The starting design was a helical minibinder of 90 residues, modelled against ribosomal RNA small subunit methyltransferase G from Hahella chejuensis.

Target sequence: MTLVLNQTEQLTSGLKAMGVKLAEVQQAKILRYLELLHKWNKAYNLTAVRDPVLHVSRHILDSLAALPYLKGVQFLDVGAGAGLPGIPLSIALPESHWTLLDSNGKKTRFMDQCRMDMGLPNLRVEHTRIEAFSPDVKFDGIISRAFATIGDMIAGCRDLILSETRIYALKGLYPHDEIEAMPADFEVVEWHKLEVPGCDGERHLLIIARSGNTGGS

Starting binder sequence: NKKLKELFEEFKEYLYKYLKDSGEGDEEYYEYLEEDFDEYEEAIEDGELDDEDKRKDFLQFLQFILYDLDQNDENYRKMSEVYEEIRDLF

Backbone model:
């Protein structure tokens, strides 16, 4: 079985298992992304997952696991790396707008190539550090999967976080110490243990907002 | 600092063991890892990680590696412990 056929079967099966419906054109874009990731990873160190058979579960299905919890239309992926989770989510949500930010030029060049090759008009790539980023839009959600800590994410994005803004922190293990160390003006408003087909490890989504945003007294 | 360098060496050692035991490593990937590791080793020796931006880049690099690995592997658990010790130094 060729790599493309294997990944196609994994994607189809995984989407069904997660109850995620994607049109055939969206699924084709995801497979195209995986092709580009595999090709570019030979010269750029874009992922530590060397076996491309695992890329569907570890990258695509992992990214799409957050999909049911996202609210709003304007999103920022900080430290997007190879575009994860931002590229899969932007493909799944064509009516939303995604800004993928990374300070590493190799990462942003790859993400720009993906945007152009796959035709993603709802995706914007920013090659900058978060502290130098001055957007002209307000974000409904700020997502990241590998920030060092939740506190660092909040600190880096503080000027972008409005009362309605949700921070989507993707973590492997439940981050007890990071939650205890959060600034007092922020709180975890939702916590979800994610079920990712083909991944045996733990995955957690924490949704964080400014304290008092939930309609308290 | 000397403690940071020792912890980074431990992280690298456990990663190589993880890749060897899992069969996921190959010569090309080891070469890319060594390039990135050499860059951060020099940054540690030169005191460059006192800079907040470089520190965040380093921690993000280690976290990206960990995020993708099998959490049930013994070497992953050791790497994760070392990562937290590194993070706590900052």
């Amino acid at each position: 079985m060729t790599l493309v056929l294997n990944q196609t079967e994994q994607l189809t099966s995984g989407l069904k298992a997660m109850g995620v419906k994607l049109a055939e054109v969206q699924q084709a874009k995801i497979l195209r992304y995986l092709e580009l990731l595999h090709k570019w990873n030979k010269a750029y160190n874009l992922t530590a997952v060397r076996d491309p058979v695992l890329h569907v579960s570890r990258h695509i299905l992992d990214s799409l696991a957050a999909l049911p919890y996202l609210k709003g239309v304007q999103f920022l992926d900080v430290g997007a790396g190879a575009g994860l989770p931002g590229i899969p989510l932007s493909i799944a949500l064509p009516e939303s707008h995604w800004t993928l930010l990374d300070s590493n030029g190799k990462k942003t060049r790859f993400m720009d190539q993906c945007r152009m090759d796959m035709g993603l008009p709802n995706l914007r790539v920013e090659h900058t550090r978060i502290e130098a980023f001055s957007p002209d839009v307000k974000f409904d959600g700020i997502i990241s999967r590998a920030f060092a800590t939740i506190g660092d994410m909040i600190a880096g994005c503080r000027d972008l976080i409005l009362s309605e803004t949700r921070i989507y922190a993707l973590k492997g293990l439940y981050p007890h110490d990071e939650i205890e160390a959060m600034p007092a003006d922020f709180e975890v408003v939702e916590w979800h243990k994610l079920e990712v087909p083909g991944c045996d490890g733990e995955r957690h989504l924490l949704i964080i907002a400014r304290s008092g945003n939930t309609g308290g007294s | 600092n000397k403690k940071l360098k020792e912890l980074f060496e431990e992280f690298k050692e456990y990663l190589y063991k993880y890749l060897k035991d899992s069969g996921e490593g190959d010569e090309e990937y080891y070469e890319y890892l060594e390039e990135d590791f050499d860059e951060y080793e020099e940054a540690i020796e030169d005191g460059e990680l006192d800079d907040e931006d470089k520190r965040k880049d380093f921690l993000q690099f280690l976290q990206f590696i960990l995020y993708d690995l099998d959490q049930n592997d013994e070497n992953y658990r050791k790497m994760s412990e070392v990562y937290e010790e590194i993070r706590d130094l900052f």

The binder lay across a surface made largely of loops. On its second helix, Tyr29, Tyr32 and Asp36 met the target between Lys42 and Arg50. On its third, Tyr67 and Asp68 reached the target's Arg58, Asp62, Arg145 and Arg203. The following loop and fourth helix extended the interface toward the target's Leu173, Ala148 and Thr149. Every structure and effect described here was computed, and none was measured.

## Variant 1: positions 29, 32, 63 and 72

Honestly, the mutant combining Tyr29Arg, Tyr32Thr, Gln63Phe and Asn72Tyr looked like a long step backward in predicted binding. It could not be placed reliably on the target. Previously, binder Tyr29 had rested against the target's Ala48 and Arg50, Tyr32 against Lys42, Ala43 and Asn45, and Gln63 against Ala146, while Asn72 only grazed Asp200. An arginine beside the target's Arg50 might have been repelled, but no single mutation could be blamed. The starting design remained the incumbent, the best so far.

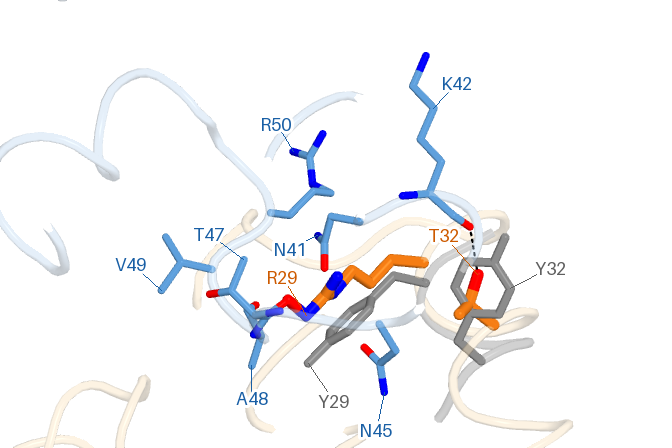
Tyr29Arg and Tyr32Thr near the target's Lys42, Asn45, Ala48 and Arg50, with old side chains in gray, new ones in orange and target residues in blue. Dashes in these pictures mark polar contacts in a single prediction; the description keeps to bonds found in a majority of the models.

## Variant 2: positions 32, 57, 67 and 76

Basically, Tyr32Trp, Asp57Asn, Tyr67Phe and Tyr76Ile together pushed predicted binding downward, and all were dropped. The variant's placement was uncertain. Binder Asp57 and Tyr76 had been marginal contacts, whereas Tyr32 had hydrogen-bonded to the target's Lys42 backbone and Tyr67 to Asp62 and Arg203. Phenylalanine lacks tyrosine's hydroxyl and tryptophan needs more room, so either could have contributed.

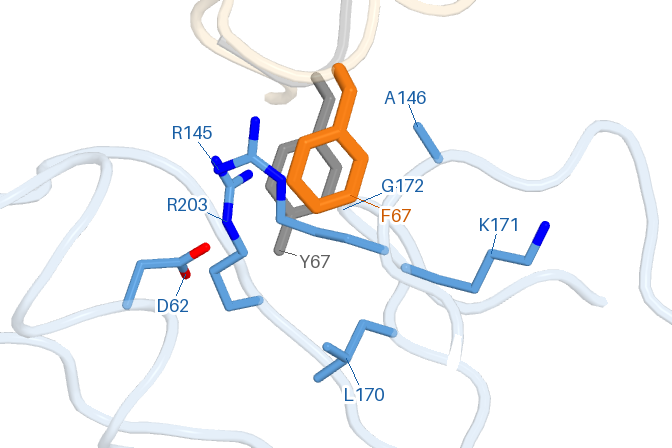
Tyr67Phe among the target's Asp62, Arg145, Lys171 and Arg203.

## Variant 3: position 33

For Leu33Phe, the predicted verdict was neutral. Binder Leu33 had made no consistent contact, and the larger ring reached the target's Asn45 and Ala48. Binder Glu24 also gained a salt bridge to the target's Arg58, and Tyr29 a hydrogen bond to the Ala48 backbone, but Tyr32 lost its bond to Lys42. The rearrangement brought no net benefit, and leucine stayed.

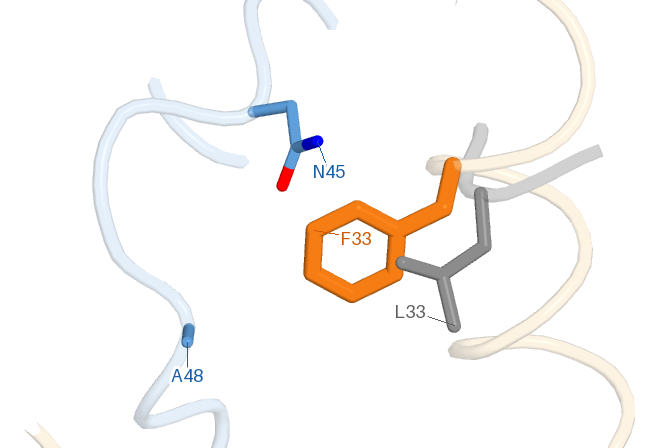
Leu33Phe beside the target's Asn45 and Ala48.

## Variant 4: position 63

With Gln63Met, recognition of the target was predicted to improve, and this variant became the incumbent. On the third helix, glutamine had lain against the target's Ala146, while methionine only brushed Phe147. Binder Tyr32 lost contact with the target's Lys42, and Tyr83 its hydrogen bond to the Ala148 backbone. A nonpolar side chain may suit the neighborhood of an alanine and a phenylalanine better than an amide does, but the contacts did not explain the gain.

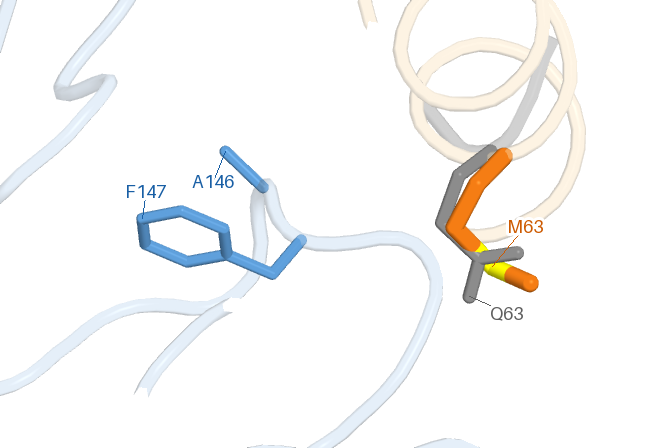
Gln63Met beside the target's Ala146 and Phe147.

## Variant 5: position 32

The Tyr32Arg mutant looked like a wash in the prediction and was set aside. Binder Tyr32 had touched the target's Ala43 and Asn45 and hydrogen-bonded to the Ala43 backbone. Arginine kept both neighbors, with a backbone hydrogen bond to Asn45 instead, and binder Met63 and Phe64 settled against the target's Ala146. Apparently this position did not need an aromatic ring.

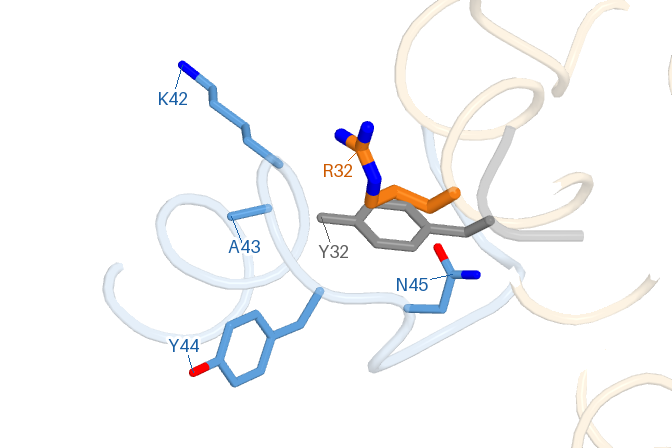
Tyr32Arg near the target's Lys42, Ala43, Tyr44 and Asn45.

## Variant 6: position 67

Tyr67Glu drove predicted binding sharply downward and was rejected. No dependable bound arrangement emerged. Binder Tyr67 had fitted among the target's Arg145, Lys171 and Arg203, with hydrogen bonds to Asp62 and Arg203. Those basic residues might seem to invite an acid, but their long aliphatic stems also offer a surface for a ring. Glutamate probably gave up that packing while bringing a negative charge near the target's Asp62.

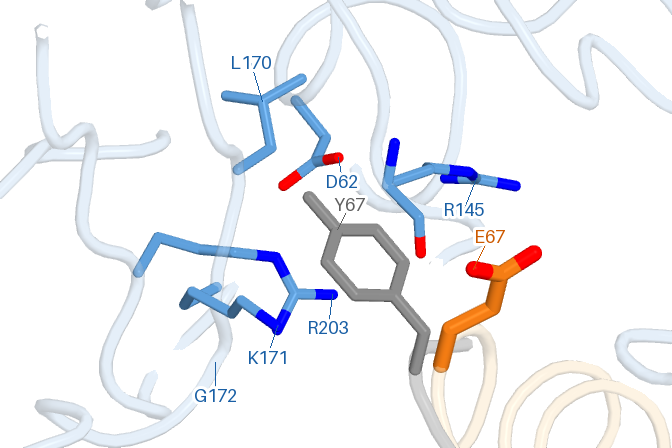
Tyr67Glu, laid onto the earlier design's pose, among the target's Asp62, Arg145, Lys171 and Arg203.

## Variant 7: position 29

The computed verdict on Tyr29Gln was neutral. The binder's ring had covered the target's Asn45, Ala48 and Arg50, whereas glutamine hydrogen-bonded to the Thr47 backbone. Binder Tyr83 also recovered its bond to the target's Ala148. Polar contacts seemed to compensate for the lost packing, and the incumbent kept its tyrosine.

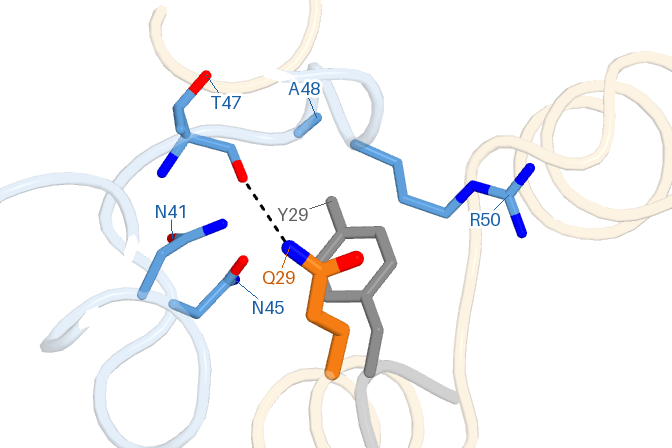
Tyr29Gln near the target's Asn45, Thr47, Ala48 and Arg50.

## Variant 8: position 56

With Lys56Leu, recognition was expected to continue essentially unaltered. Binder Lys56, on the third helix, had only skimmed the target's Asp152, and leucine made fuller contact with it. A hydrocarbon offers little to a carboxylate, which may be why the closer fit earned nothing. Lysine stayed.

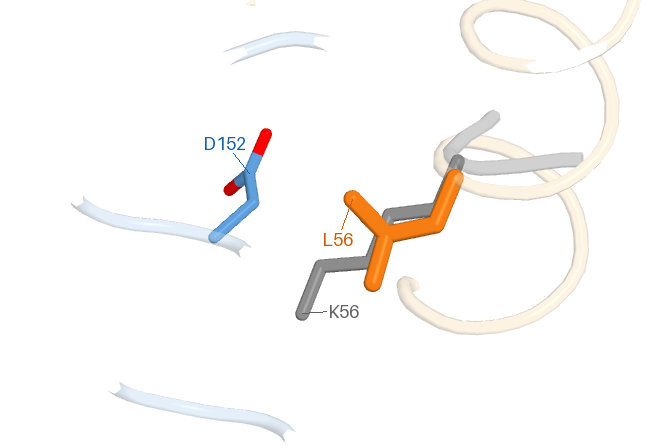
Lys56Leu beside the target's Asp152.

## Variant 9: positions 24, 32, 64 and 69

Honestly, the mutant carrying Glu24Gln, Tyr32Glu, Phe64His and Leu69Lys looked like a major step backward in the model, and it was discarded. Its position on the target was unresolved. Of the original binder residues, only Tyr32 had been well engaged, at the target's Ala43 and Asn45. Glu24 and Phe64 had made glancing contacts, and Leu69 none that persisted. Replacing three largely hydrophobic side chains with polar ones might have disturbed the interface or the binder's own fold, but the effects could not be separated.

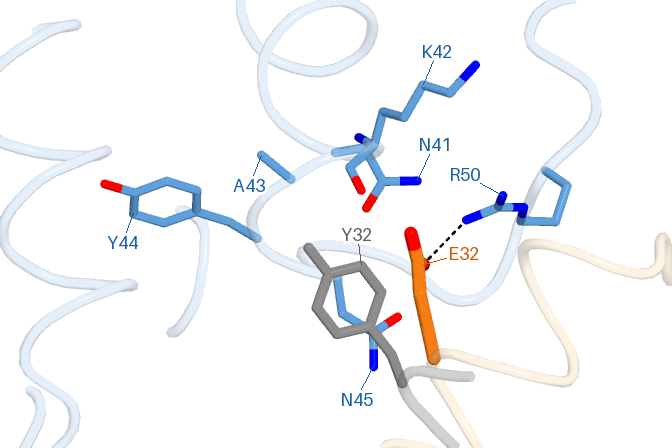
Tyr32Glu near the target's Lys42, Ala43, Asn45 and Arg50.

## Variant 10: position 85

Basically, Glu85Lys moved predicted binding nowhere. Neither side chain at this position on the binder's fourth helix made lasting contact with the target, so the reversed charge presumably had no partner to act on. The incumbent stood.

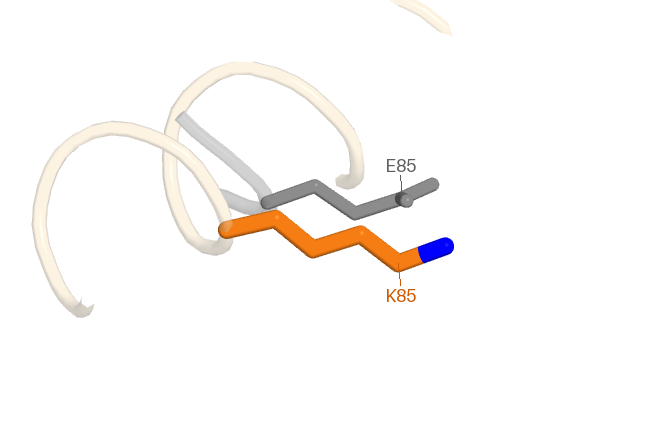
Glu85Lys, with no target residue close enough to be drawn.

## Variant 11: position 80

For Ser80Tyr, the predicted verdict was a gain, making this the new incumbent. From the binder's fourth helix, the small serine had scarcely reached the target's Leu173. Tyrosine spanned the gap and lay against it. Covering a hydrophobic side chain with an aromatic ring was the likely benefit, and no other contact changes accompanied it.

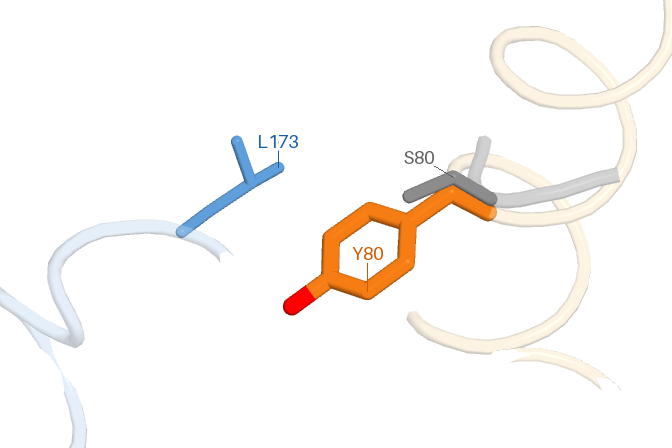
Ser80Tyr beside the target's Leu173.

## Variant 12: position 32

With Tyr32Leu, recognition was predicted to improve, and the mutation was carried forward. Binder Tyr32 had hydrogen-bonded to the backbone of the target's Lys42 and Ala43 and touched Asn45. Leucine kept only a nonpolar contact with Ala43. Elsewhere, binder Tyr67 gained the target's Leu170 but lost its bond to Asp62, and Tyr29 left Asn45. Since the long arginine had been neutral here, a more compact side chain may have let the binder seat better, though the contacts alone did not establish that.

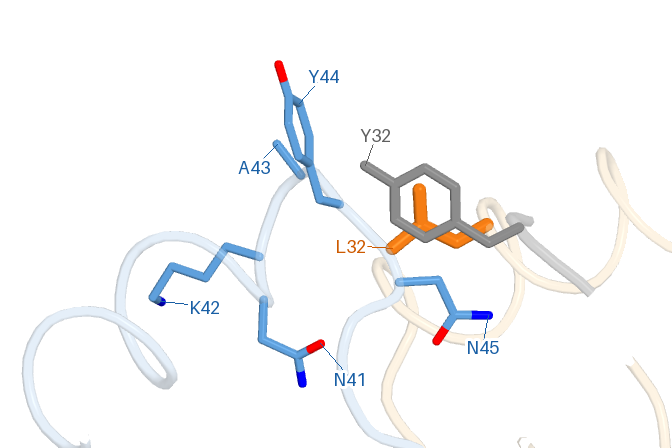
Tyr32Leu near the target's Lys42, Ala43 and Asn45.

## Variant 13: positions 64, 71, 84 and 87

The mutant with Phe64Ser, Gln71Asn, Glu84Lys and Arg87Tyr looked like an improvement in predicted binding, and all four entered the incumbent. Binder Ser64 gave up the phenylalanine's contacts with the target's Asn45, Leu46 and Thr47. Asn71 preserved the glutamine's contact with Gly201 and its hydrogen bond to the Glu202 backbone, and added Leu173. Lys84 came just within reach of the target's Asp177, a better charge match than glutamate. Tyr87 exchanged the arginine's salt bridge with Glu178 for packing against Ala148, Thr149 and Asp152, with a hydrogen bond to the last.

Farther away, binder Glu24 and Glu28 formed salt bridges with the target's Arg58 and Arg50, respectively. Binder Tyr67 regained its bond to the target's Asp62, while Leu32 left Ala43. With so much shifting, the credit belonged to the combination.

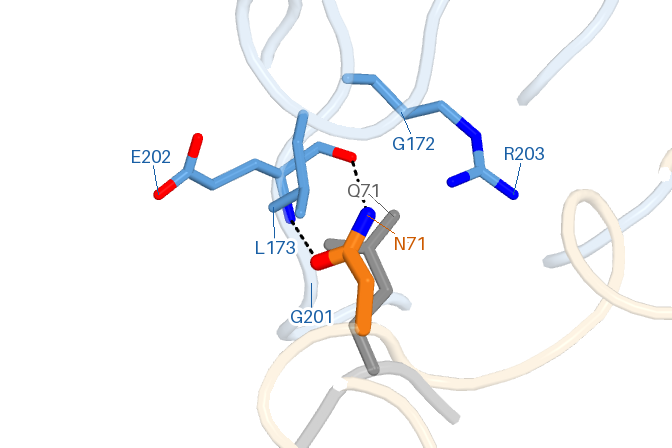
Gln71Asn near the target's Leu173, Gly201 and Glu202.

## Variant 14: position 67

Tyr67Asp pushed predicted binding downward and was not kept. Aspartate formed a salt bridge with the target's Arg145, but lost the tyrosine's contacts with Asp62, Leu170, Lys171 and Arg203. Meanwhile, binder Asp68 lost its own bridge to Arg145 and its backbone hydrogen bond to Arg58. The new acid seemed merely to take over its neighbor's partner. As with glutamate, charge apparently could not substitute for a ring filling this site.

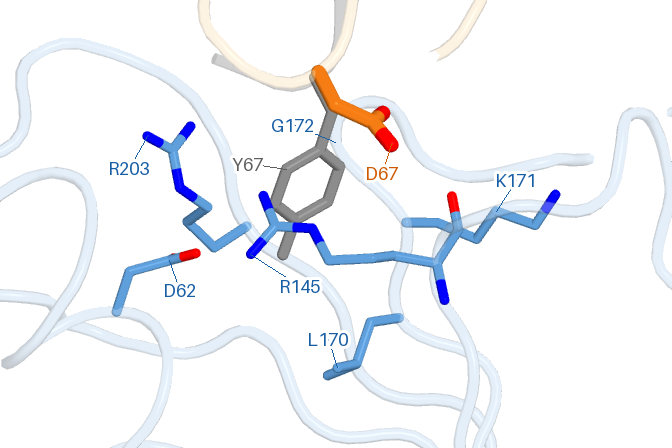
Tyr67Asp among the target's Asp62, Arg145, Leu170, Lys171 and Arg203.

## Variant 15: position 24

The modelled verdict on Glu24Gln was neutral, so glutamate stayed. From a binder loop, Glu24 had touched the target's Leu54 and paired with Arg58. The uncharged glutamine only brushed Leu54 and the stretch from Ala48 to Asp51. Binder Glu28 also lost its bridge to the target's Arg50, and Asn72 its bond to Asp200, while Asp68 and Asp70 gained some packing. These salt bridges appeared dispensable, perhaps because water competes for such charges.

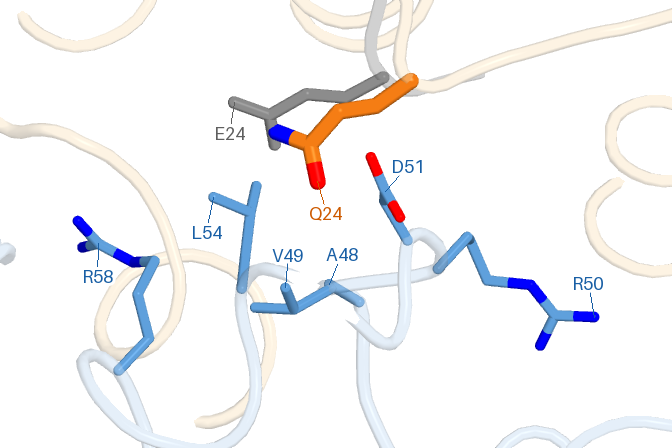
Glu24Gln near the target's Arg50, Leu54 and Arg58.

## Variant 16: position 72

With Asn72Ser, predicted recognition continued much as before. Binder Asn72, in the loop after the third helix, had hydrogen-bonded to the backbone of the target's Asp200. The shorter serine made only faint contact with Asp200 and Gly201, suggesting that the bond had been worth little. The incumbent was retained.

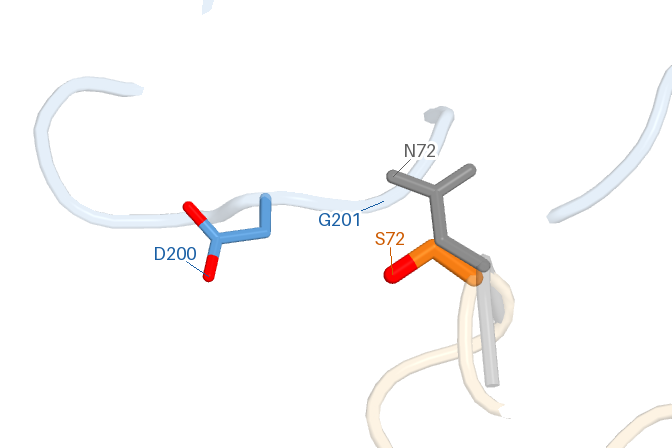
Asn72Ser beside the target's Asp200 and Gly201.

## Variant 17: position 53

Honestly, the Asp53Gly mutant looked like a wash in the model, and it was not adopted. Binder Asp53, on the third helix, had formed a salt bridge with the target's Arg129 while sitting near the like charge of Glu131. Glycine kept just the backbone hydrogen bond to Arg129, so the lost attraction and relieved repulsion may have cancelled. Elsewhere, binder Tyr29 and Leu32 gained contact around the target's Asn45, while Tyr76 left Leu173.

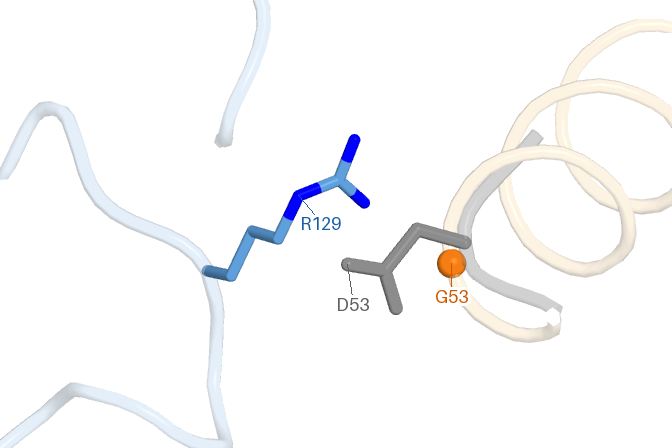
Asp53Gly beside the target's Arg129.

## The final design

The best design overall was variant 13, carrying Tyr32Leu, Gln63Met, Phe64Ser, Gln71Asn, Ser80Tyr, Glu84Lys and Arg87Tyr. It was predicted to bind far better than the start, and its interface was modelled with confidence.

Final binder sequence: NKKLKELFEEFKEYLYKYLKDSGEGDEEYYELLEEDFDEYEEAIEDGELDDEDKRKDFLQFLMSILYDLDNNDENYRKMYEVYKEIYDLF

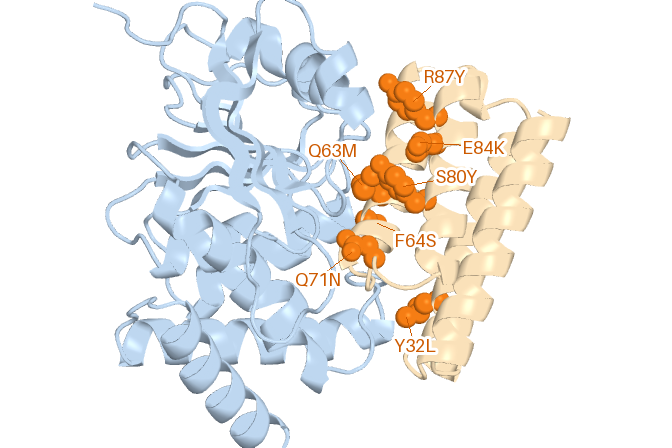
The whole final complex, with the target in pale blue, the binder in pale orange and the side chains that differ from the start as orange spheres.

## What the target wants

Above all, the predictions favored keeping tyrosine at binder position 67, with its ring among the target's Arg145, Leu170, Lys171 and Arg203 and a hydrogen bond to Asp62. Beside it, binder Asp68 paired with the target's Arg145 and hydrogen-bonded to Thr47, Ala48 and Arg58, although it was never mutated to test its worth.

They also favored an aromatic residue at binder position 80 to cover the target's Leu173, which binder Asn71 and Tyr76 shared. Tyrosine at 87, against the target's Ala148, Thr149 and Asp152, was supported only as part of a combination with Ser64, Asn71 and Lys84. Leucine at 32 and methionine at 63 each helped in the model, though neither held a firm contact in the final complex.

Binder positions 24, 29, 33, 53, 56, 72 and 85 each tolerated the single substitution tried, so a contact gained or lost was a poor guide by itself. The clearest thing to avoid was an acid at 67: despite the surrounding positive charges, the predictions favored tyrosine's broad ring and hydroxyl there.